The target is a DUF2383 domain-containing protein from Rhodovulum.

Target sequence: MSLPISRSTAEALEAAIQSHLLLRGRLRQAVQTGRAGISPEEASAQGGCDLDRLLGGGDLAAAARGARHVREIARSHAEFHACAGRILRLVADRRVGTAERALGVELRDISNRMIAEIEALQDELKAPTGA

Starting antibody Fv, numbered sequentially along each chain: VH: QVQLQQSDAELVKPGASVKISCKASGYTFTDHFMHWAKQKPEQGLEWIGYILPYYGSTKYNEKFKGKATLTADKSSSTAYMQLNSLTSEDSAVYFCKRGRRGHWGQGTTLTVSS VL: DIQMTQSPASLSVSVGETVTITCRASENIDDQLAWYQQKQGKSPQLLVYAANKLADGVPSRFSGSGSGTQYSLKINSLQSEDFGSYYCQHLLELPYTFGGGTRLEIK

Computed backbone of the complex, before any changes:
């Protein structure tokens, strides 16, 4: 097995956006069809996620101009995965209306907030702020 | 402040190539994706692709593969887009843009005329 | 590729009126939509991101709404500086396609 190729912080943040948008789409399909391609446990797990590794390693804190965006990313990321797991449990329990609301209101808010904070951090990476 | 200064307007003949530059200042050039877009006169915008200057890694809209080549010179903080085999359909204003939502360059007008 | 259909293509209105511009995506884009304003001869400027979040410095008379495949930009009480062209763009997955644009002109 080959070792992973190193990523810059910019690439890791872009990949994090794309992977969470992909997961959001999978959740939507699961709610629409009643059949999930991943388990509630897989969706709720942060530990295999590239963003979780980036948050835990301190690279974002070193690259950021301050702690605020990093804290908000960490919070909303945890909320995202917790909500994703809940949605899939609701789908498994055939609670479609409740799953639809969790996806369309709660996860939507968390996802949009998380991605906005990631994008804000992308804009601040080691760049001087113009007056 | 972030600034993206693009090269001057170009008038070229069909079949030629052109290289448009986008000089970045006010941020760490290598650590931000640079996007490129095309706008035909009085028409809409098309996304061409992006480059991450740190590695030179690129992604292209399939429509522009073979037409556009994106490069970056880290030492001059300048991104480049080369357009090959020019036709009148390539006449447009071309923009660079930092990141997904970032600042836009002022645009470079390309006119391909026989 | 995800297609973005923007309407109307042009609109002639007076200062003080309220305008709604729409974009329809061919697939669900999960709120990954930006709105840009482009004044004649200038580069585009971001107005709205994530479907409904105002970019810094954008007046509150602008608002974005919608979800799924249908999104709108609303401009309340138009000002003279609001005339120009407007574009939507999705940012869900490559390629990041734009709508065809809306030209907003003074009546």

All structures and binding effects here are computed rather than measured.

The first trial is light-chain Asp31Ser. Predicted call: much weaker binding. Asp31, in CDR-L1, forms salt bridges with target Arg24 and Arg108 and hydrogen bonds to Asn112. Serine keeps no stable contact and the antibody docks differently, which suggests this basic patch needs the negative charge.

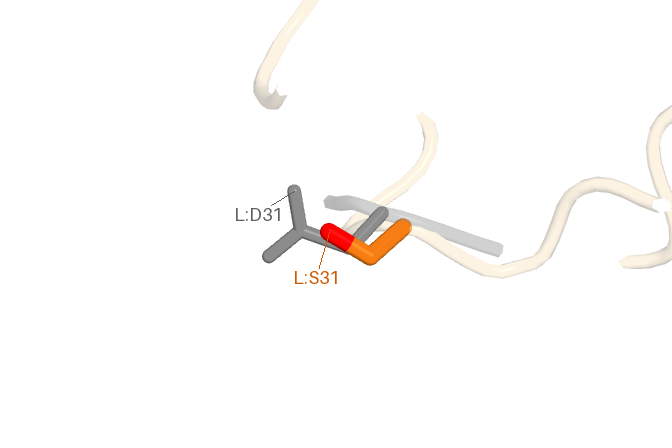
Light-chain Asp31Ser, with no target residue near enough to draw; close-ups show old side chains in gray, new ones in orange and target residues in blue. Dashes in these pictures mark polar contacts in a single prediction; the text follows the consensus of the predictions, so the two can differ.

Grafting heavy-chain Arg100Tyr onto the working design greatly loosens its predicted grip. This CDR-H3 arginine pairs with target Glu14 and Glu119 and rests against Ile17. Tyrosine offers bulk but no positive charge for those acids, and the variant has no reliable binding pose.

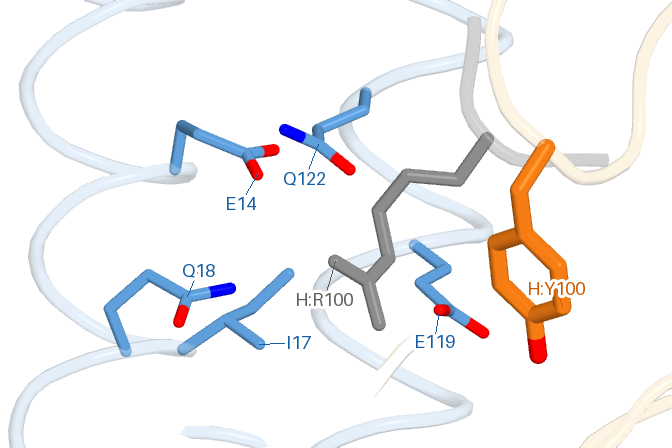
Heavy-chain Arg100Tyr on the earlier pose, near target Glu14, Ile17 and Glu119.

A variant with heavy-chain Phe33Asn plus light-chain Asp30Tyr and Gln32Asp is a worse predicted binder than the working design. Originally, Phe33 lies against target Ala10, Glu11 and Glu14, Asp30 pairs with Arg24 and Arg28, and Gln32 rests on Leu21. The antibody now sits elsewhere: Tyr30 contacts target Arg86, Arg89, Leu90 and Asp93, Asp32 pairs with Arg86, and Asn33 only grazes Val105. The new site apparently cannot make up for the old one.

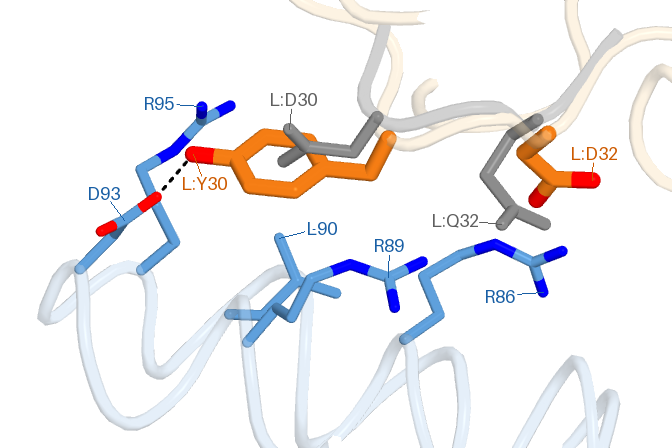
Light-chain Asp30Tyr and Gln32Asp in the new pose, near target Arg86, Arg89, Leu90 and Asp93.

If heavy-chain Leu52Ile and Arg100Gln go ahead with light-chain Asp31Gln, the working design is expected to remain the far better binder. Leu52, in CDR-H2, normally leans on target Ala10 and Glu11. The glutamines can hydrogen bond but cannot replace the salt bridges of Arg100 and Asp31. That may be why no dependable pose emerges, though the swaps cannot be judged separately.

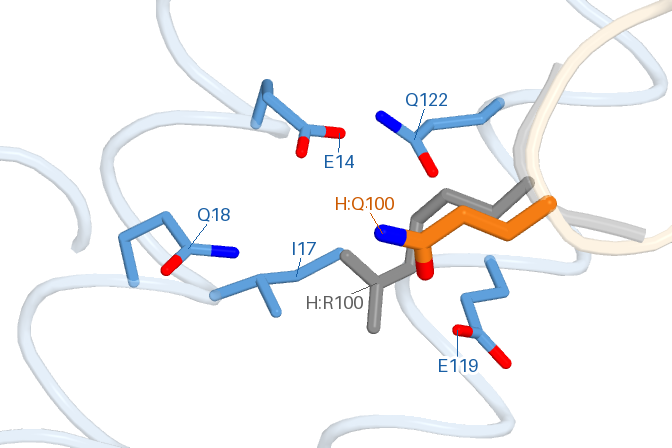
Heavy-chain Arg100Gln on the earlier pose, near target Glu14, Ile17 and Glu119.

Consider heavy-chain Arg98His, which sharply worsens predicted binding. Arg98, at the base of CDR-H3, hydrogen bonds to the backbone of target Asp123, near the end of a helix. Histidine is shorter and mostly neutral, so it probably cannot serve that role, and the antibody's placement becomes uncertain.

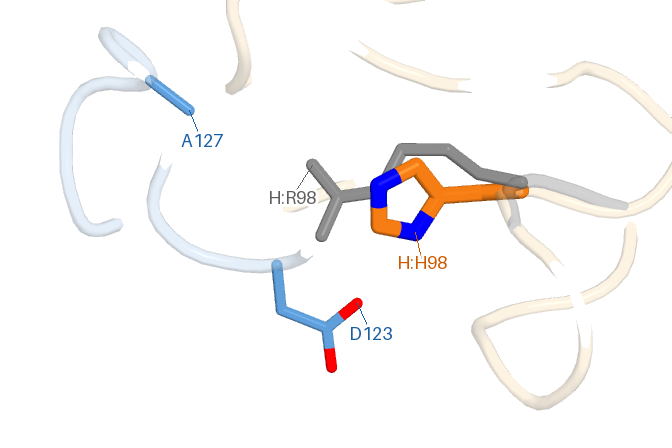
Heavy-chain Arg98His on the earlier pose, near target Asp123 and Ala127.

Next is light-chain Gln32Ile. Predicted call: a large loss of binding. Gln32 sits against target Leu21, seemingly a good partner for isoleucine, yet no convincing pose results. The contacts don't explain this, though a branched, nonpolar side chain may fit poorly so close to the salt bridges of CDR-L1.

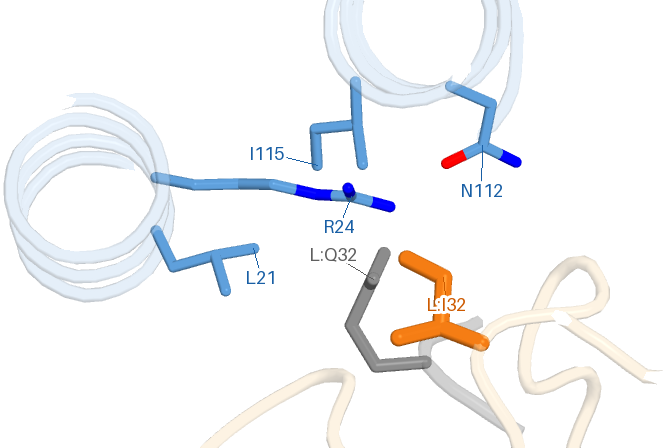
Light-chain Gln32Ile near target Leu21, Arg24, Asn112 and Ile115.

Adding heavy-chain Leu52Lys, Arg100Met and Arg101Tyr substantially weakens the modelled grip. Both CDR-H3 arginines had paired with target Glu119. In a changed pose, Lys52 takes over the salt bridges to Glu14 and Glu119, Met100 moves to Asp123 and Glu124, and Tyr101 just brushes Glu124. The acidic patch seems to attract a positive charge even when it comes from another loop.

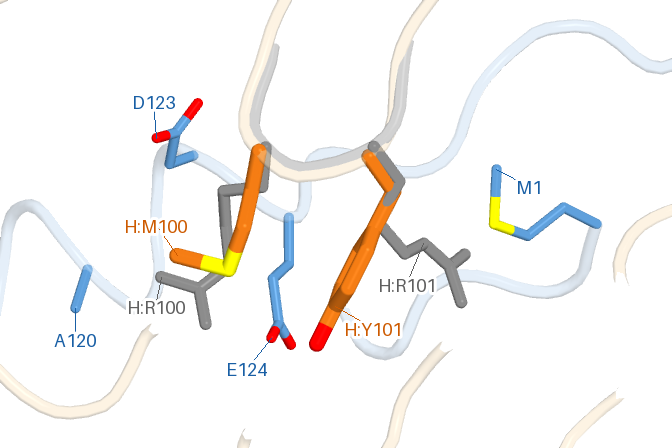
Heavy-chain Arg100Met and Arg101Tyr in the new pose, near target Ala120, Asp123 and Glu124.

The heavy-chain Thr28Tyr, Phe33Tyr and Arg101Tyr variant is a far poorer computed binder than the working design. Thr28, in CDR-H1, only skims target Leu125, Lys126 and Ala127. The swaps add bulk there, put a hydroxyl on the ring at 33 and remove Arg101's salt bridge to Glu119. Any of these could account for the lack of a settled pose.

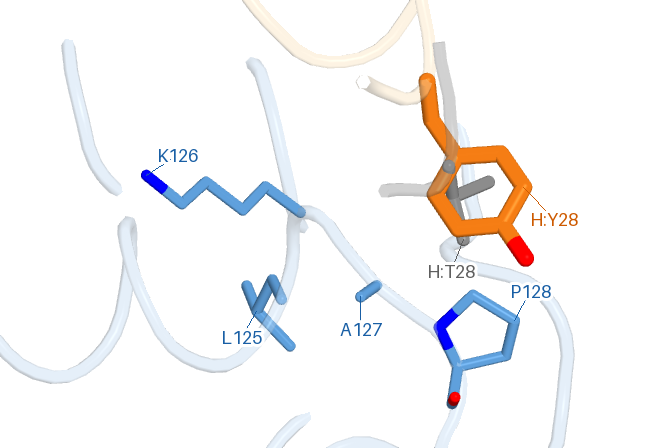
Heavy-chain Thr28Tyr near target Leu125, Lys126, Ala127 and Pro128.

With heavy-chain Arg100His and Arg101Asn plus light-chain Tyr96Lys, the working design should stay well ahead in predicted binding. Tyr96, in CDR-L3, had hydrogen bonded to target Gln18. The variant cannot be placed reliably, plausibly because shorter, largely neutral residues now face Glu14 and Glu119. The lysine's own effect is unknown.

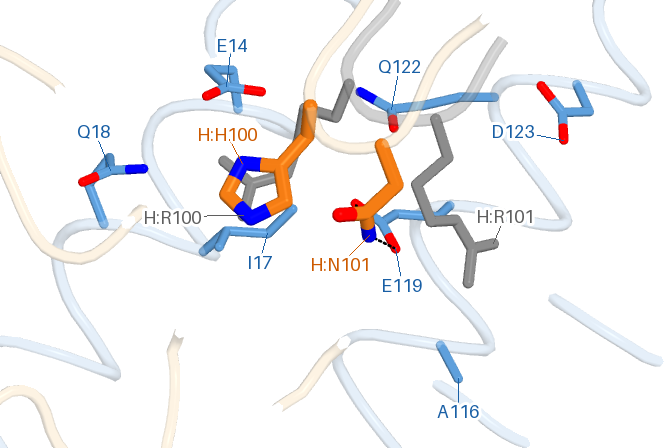
Heavy-chain Arg100His and Arg101Asn near target Glu14, Ile17 and Glu119.

Take heavy-chain His32Trp, Tyr55Lys and Arg100Leu, which together greatly reduce predicted binding. His32 hydrogen bonds to the target backbone at Gln122 and Leu125, and Tyr55 lies against Glu11. Tryptophan may be too large for the histidine's spot, while leucine cannot form Arg100's salt bridges. No trustworthy pose is available to separate these explanations.

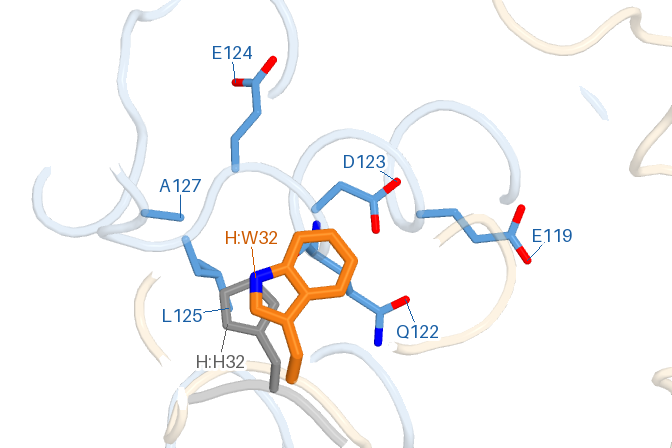
Heavy-chain His32Trp on the earlier pose, near target Gln122, Asp123 and Leu125.

Now for heavy-chain Tyr54Ile. Predicted call: stronger binding. This CDR-H2 position makes only glancing contact with target Ser8, before and after, so the contacts do not account for the gain. Ile54 goes into the working design.

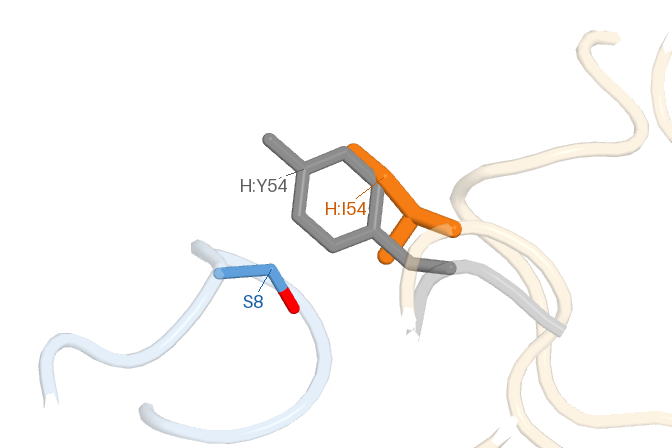
Heavy-chain Tyr54Ile near target Ser8.

Putting heavy-chain Phe33Asn alone into the updated working design severely loosens its modelled hold. The CDR-H1 ring covers target Ala10, Glu11 and Glu14, and even glutamates have nonpolar stems for a ring to lie on. Small, polar asparagine probably cannot cover that surface, and the docking becomes unreliable.

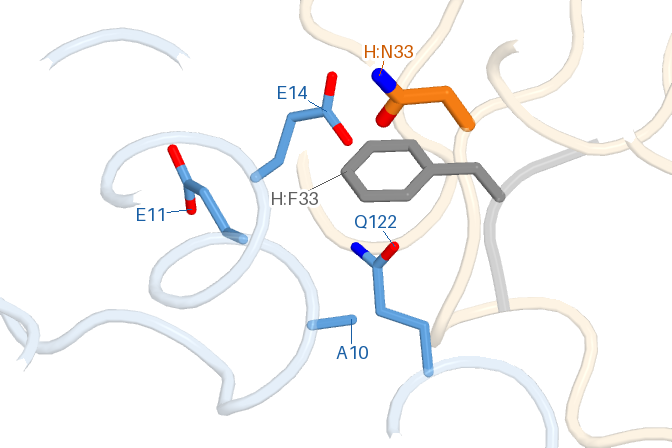
Heavy-chain Phe33Asn near target Ala10, Glu11 and Glu14.

The heavy-chain Asp31Ala variant is a better predicted binder than the working design. This CDR-H1 aspartate hardly engages the target, whereas alanine nestles against Leu125, Ala127 and Pro128. A methyl group likely suits that nonpolar loop better than a carboxylate that prefers water. Heavy-chain Thr28 trades its contact with target Ala127 for a hydrogen bond to the Lys126 backbone, and heavy-chain Thr30 reaches Pro128. The backbone of light-chain Leu92 also gains a hydrogen bond to target Gln18. Ala31 is carried forward.

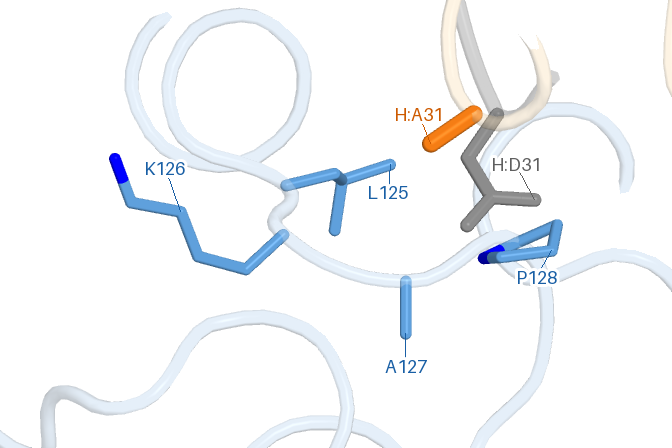
Heavy-chain Asp31Ala near target Leu125, Lys126, Ala127 and Pro128.

If heavy-chain Phe33His goes in, the working design is predicted to bind far better than the variant. Histidine keeps a flat ring for target Ala10, Glu11 and Glu14, but it is smaller and more polar, and gives no credible pose. Together with the asparagine result, this suggests the site wants a large hydrophobic face.

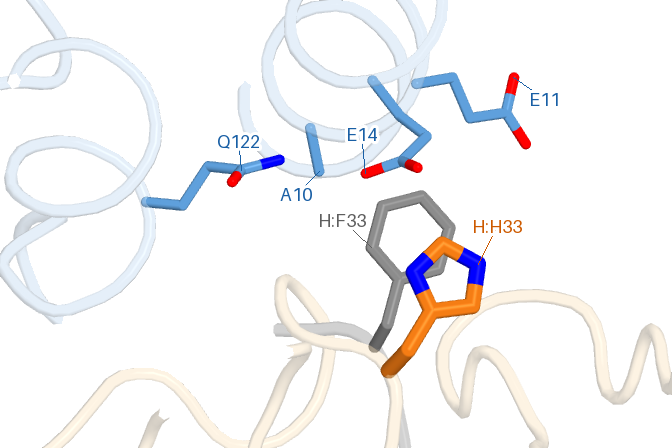
Heavy-chain Phe33His near target Ala10, Glu11 and Glu14.

Consider heavy-chain Ile54Tyr and Tyr55Ser with light-chain Leu91Arg, which together improve predicted binding. In the working design, Ile54 touches target Pro128 and Tyr55 rests on Ser8. The restored Tyr54 spans Ser8, Pro128 and Thr129, while Ser55 hydrogen bonds to Glu11. Light-chain position 91 stays marginal, grazing target Gln18 before and Leu21 after. Heavy-chain Leu52 loses its contact with target Ala10, and light-chain Leu92 its bond to Gln18. A smaller residue at 55 may give Tyr54 room, but no swap is isolated here. All three are kept.

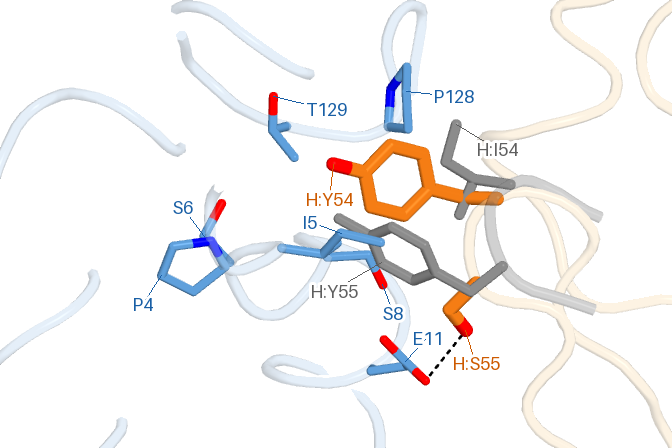
Heavy-chain Ile54Tyr and Tyr55Ser near target Ser8, Glu11, Pro128 and Thr129.

That variant is the best overall, with a confidently modelled interface and far better predicted binding than the start. Its net swaps are heavy-chain Asp31Ala and Tyr55Ser and light-chain Leu91Arg.

Final sequence: VH: QVQLQQSDAELVKPGASVKISCKASGYTFTAHFMHWAKQKPEQGLEWIGYILPYSGSTKYNEKFKGKATLTADKSSSTAYMQLNSLTSEDSAVYFCKRGRRGHWGQGTTLTVSS VL: DIQMTQSPASLSVSVGETVTITCRASENIDDQLAWYQQKQGKSPQLLVYAANKLADGVPSRFSGSGSGTQYSLKINSLQSEDFGSYYCQHRLELPYTFGGGTRLEIK

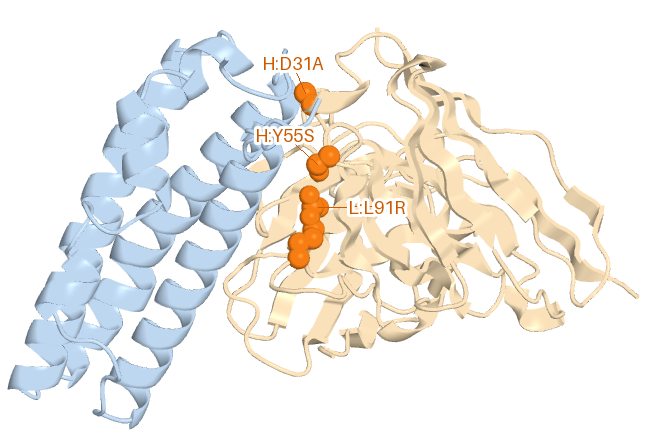
The final complex, with the target in pale blue, the antibody in pale orange and side chains that differ from the start as orange spheres.

For this target, the predictions favor matching each charged patch. Keep heavy-chain Arg100 and Arg101 facing target Glu14 and Glu119, and light-chain Asp30 and Asp31 facing Arg24, Arg28 and Arg108. Within these pairs, only Arg100 and Asp31 have support from single swaps. The predictions also favor hydrophobic heavy-chain Phe33 over target Ala10, Glu11 and Glu14, light-chain Gln32 at Leu21, and heavy-chain Arg98 and His32 as hydrogen-bond partners for the target backbone from Gln122 to Leu125.

The modelled gains come at the edge of the interface. Small, nonpolar heavy-chain Ala31 suits the target loop from Leu125 to Pro128. Heavy-chain Tyr54 does well beside Ser55 in the combination tried, although isoleucine is preferred at 54 in the starting design. Avoid neutralizing the salt bridges, shrinking Phe33 to a polar residue, putting isoleucine at light-chain 32 or leaving an aspartate at heavy-chain 31.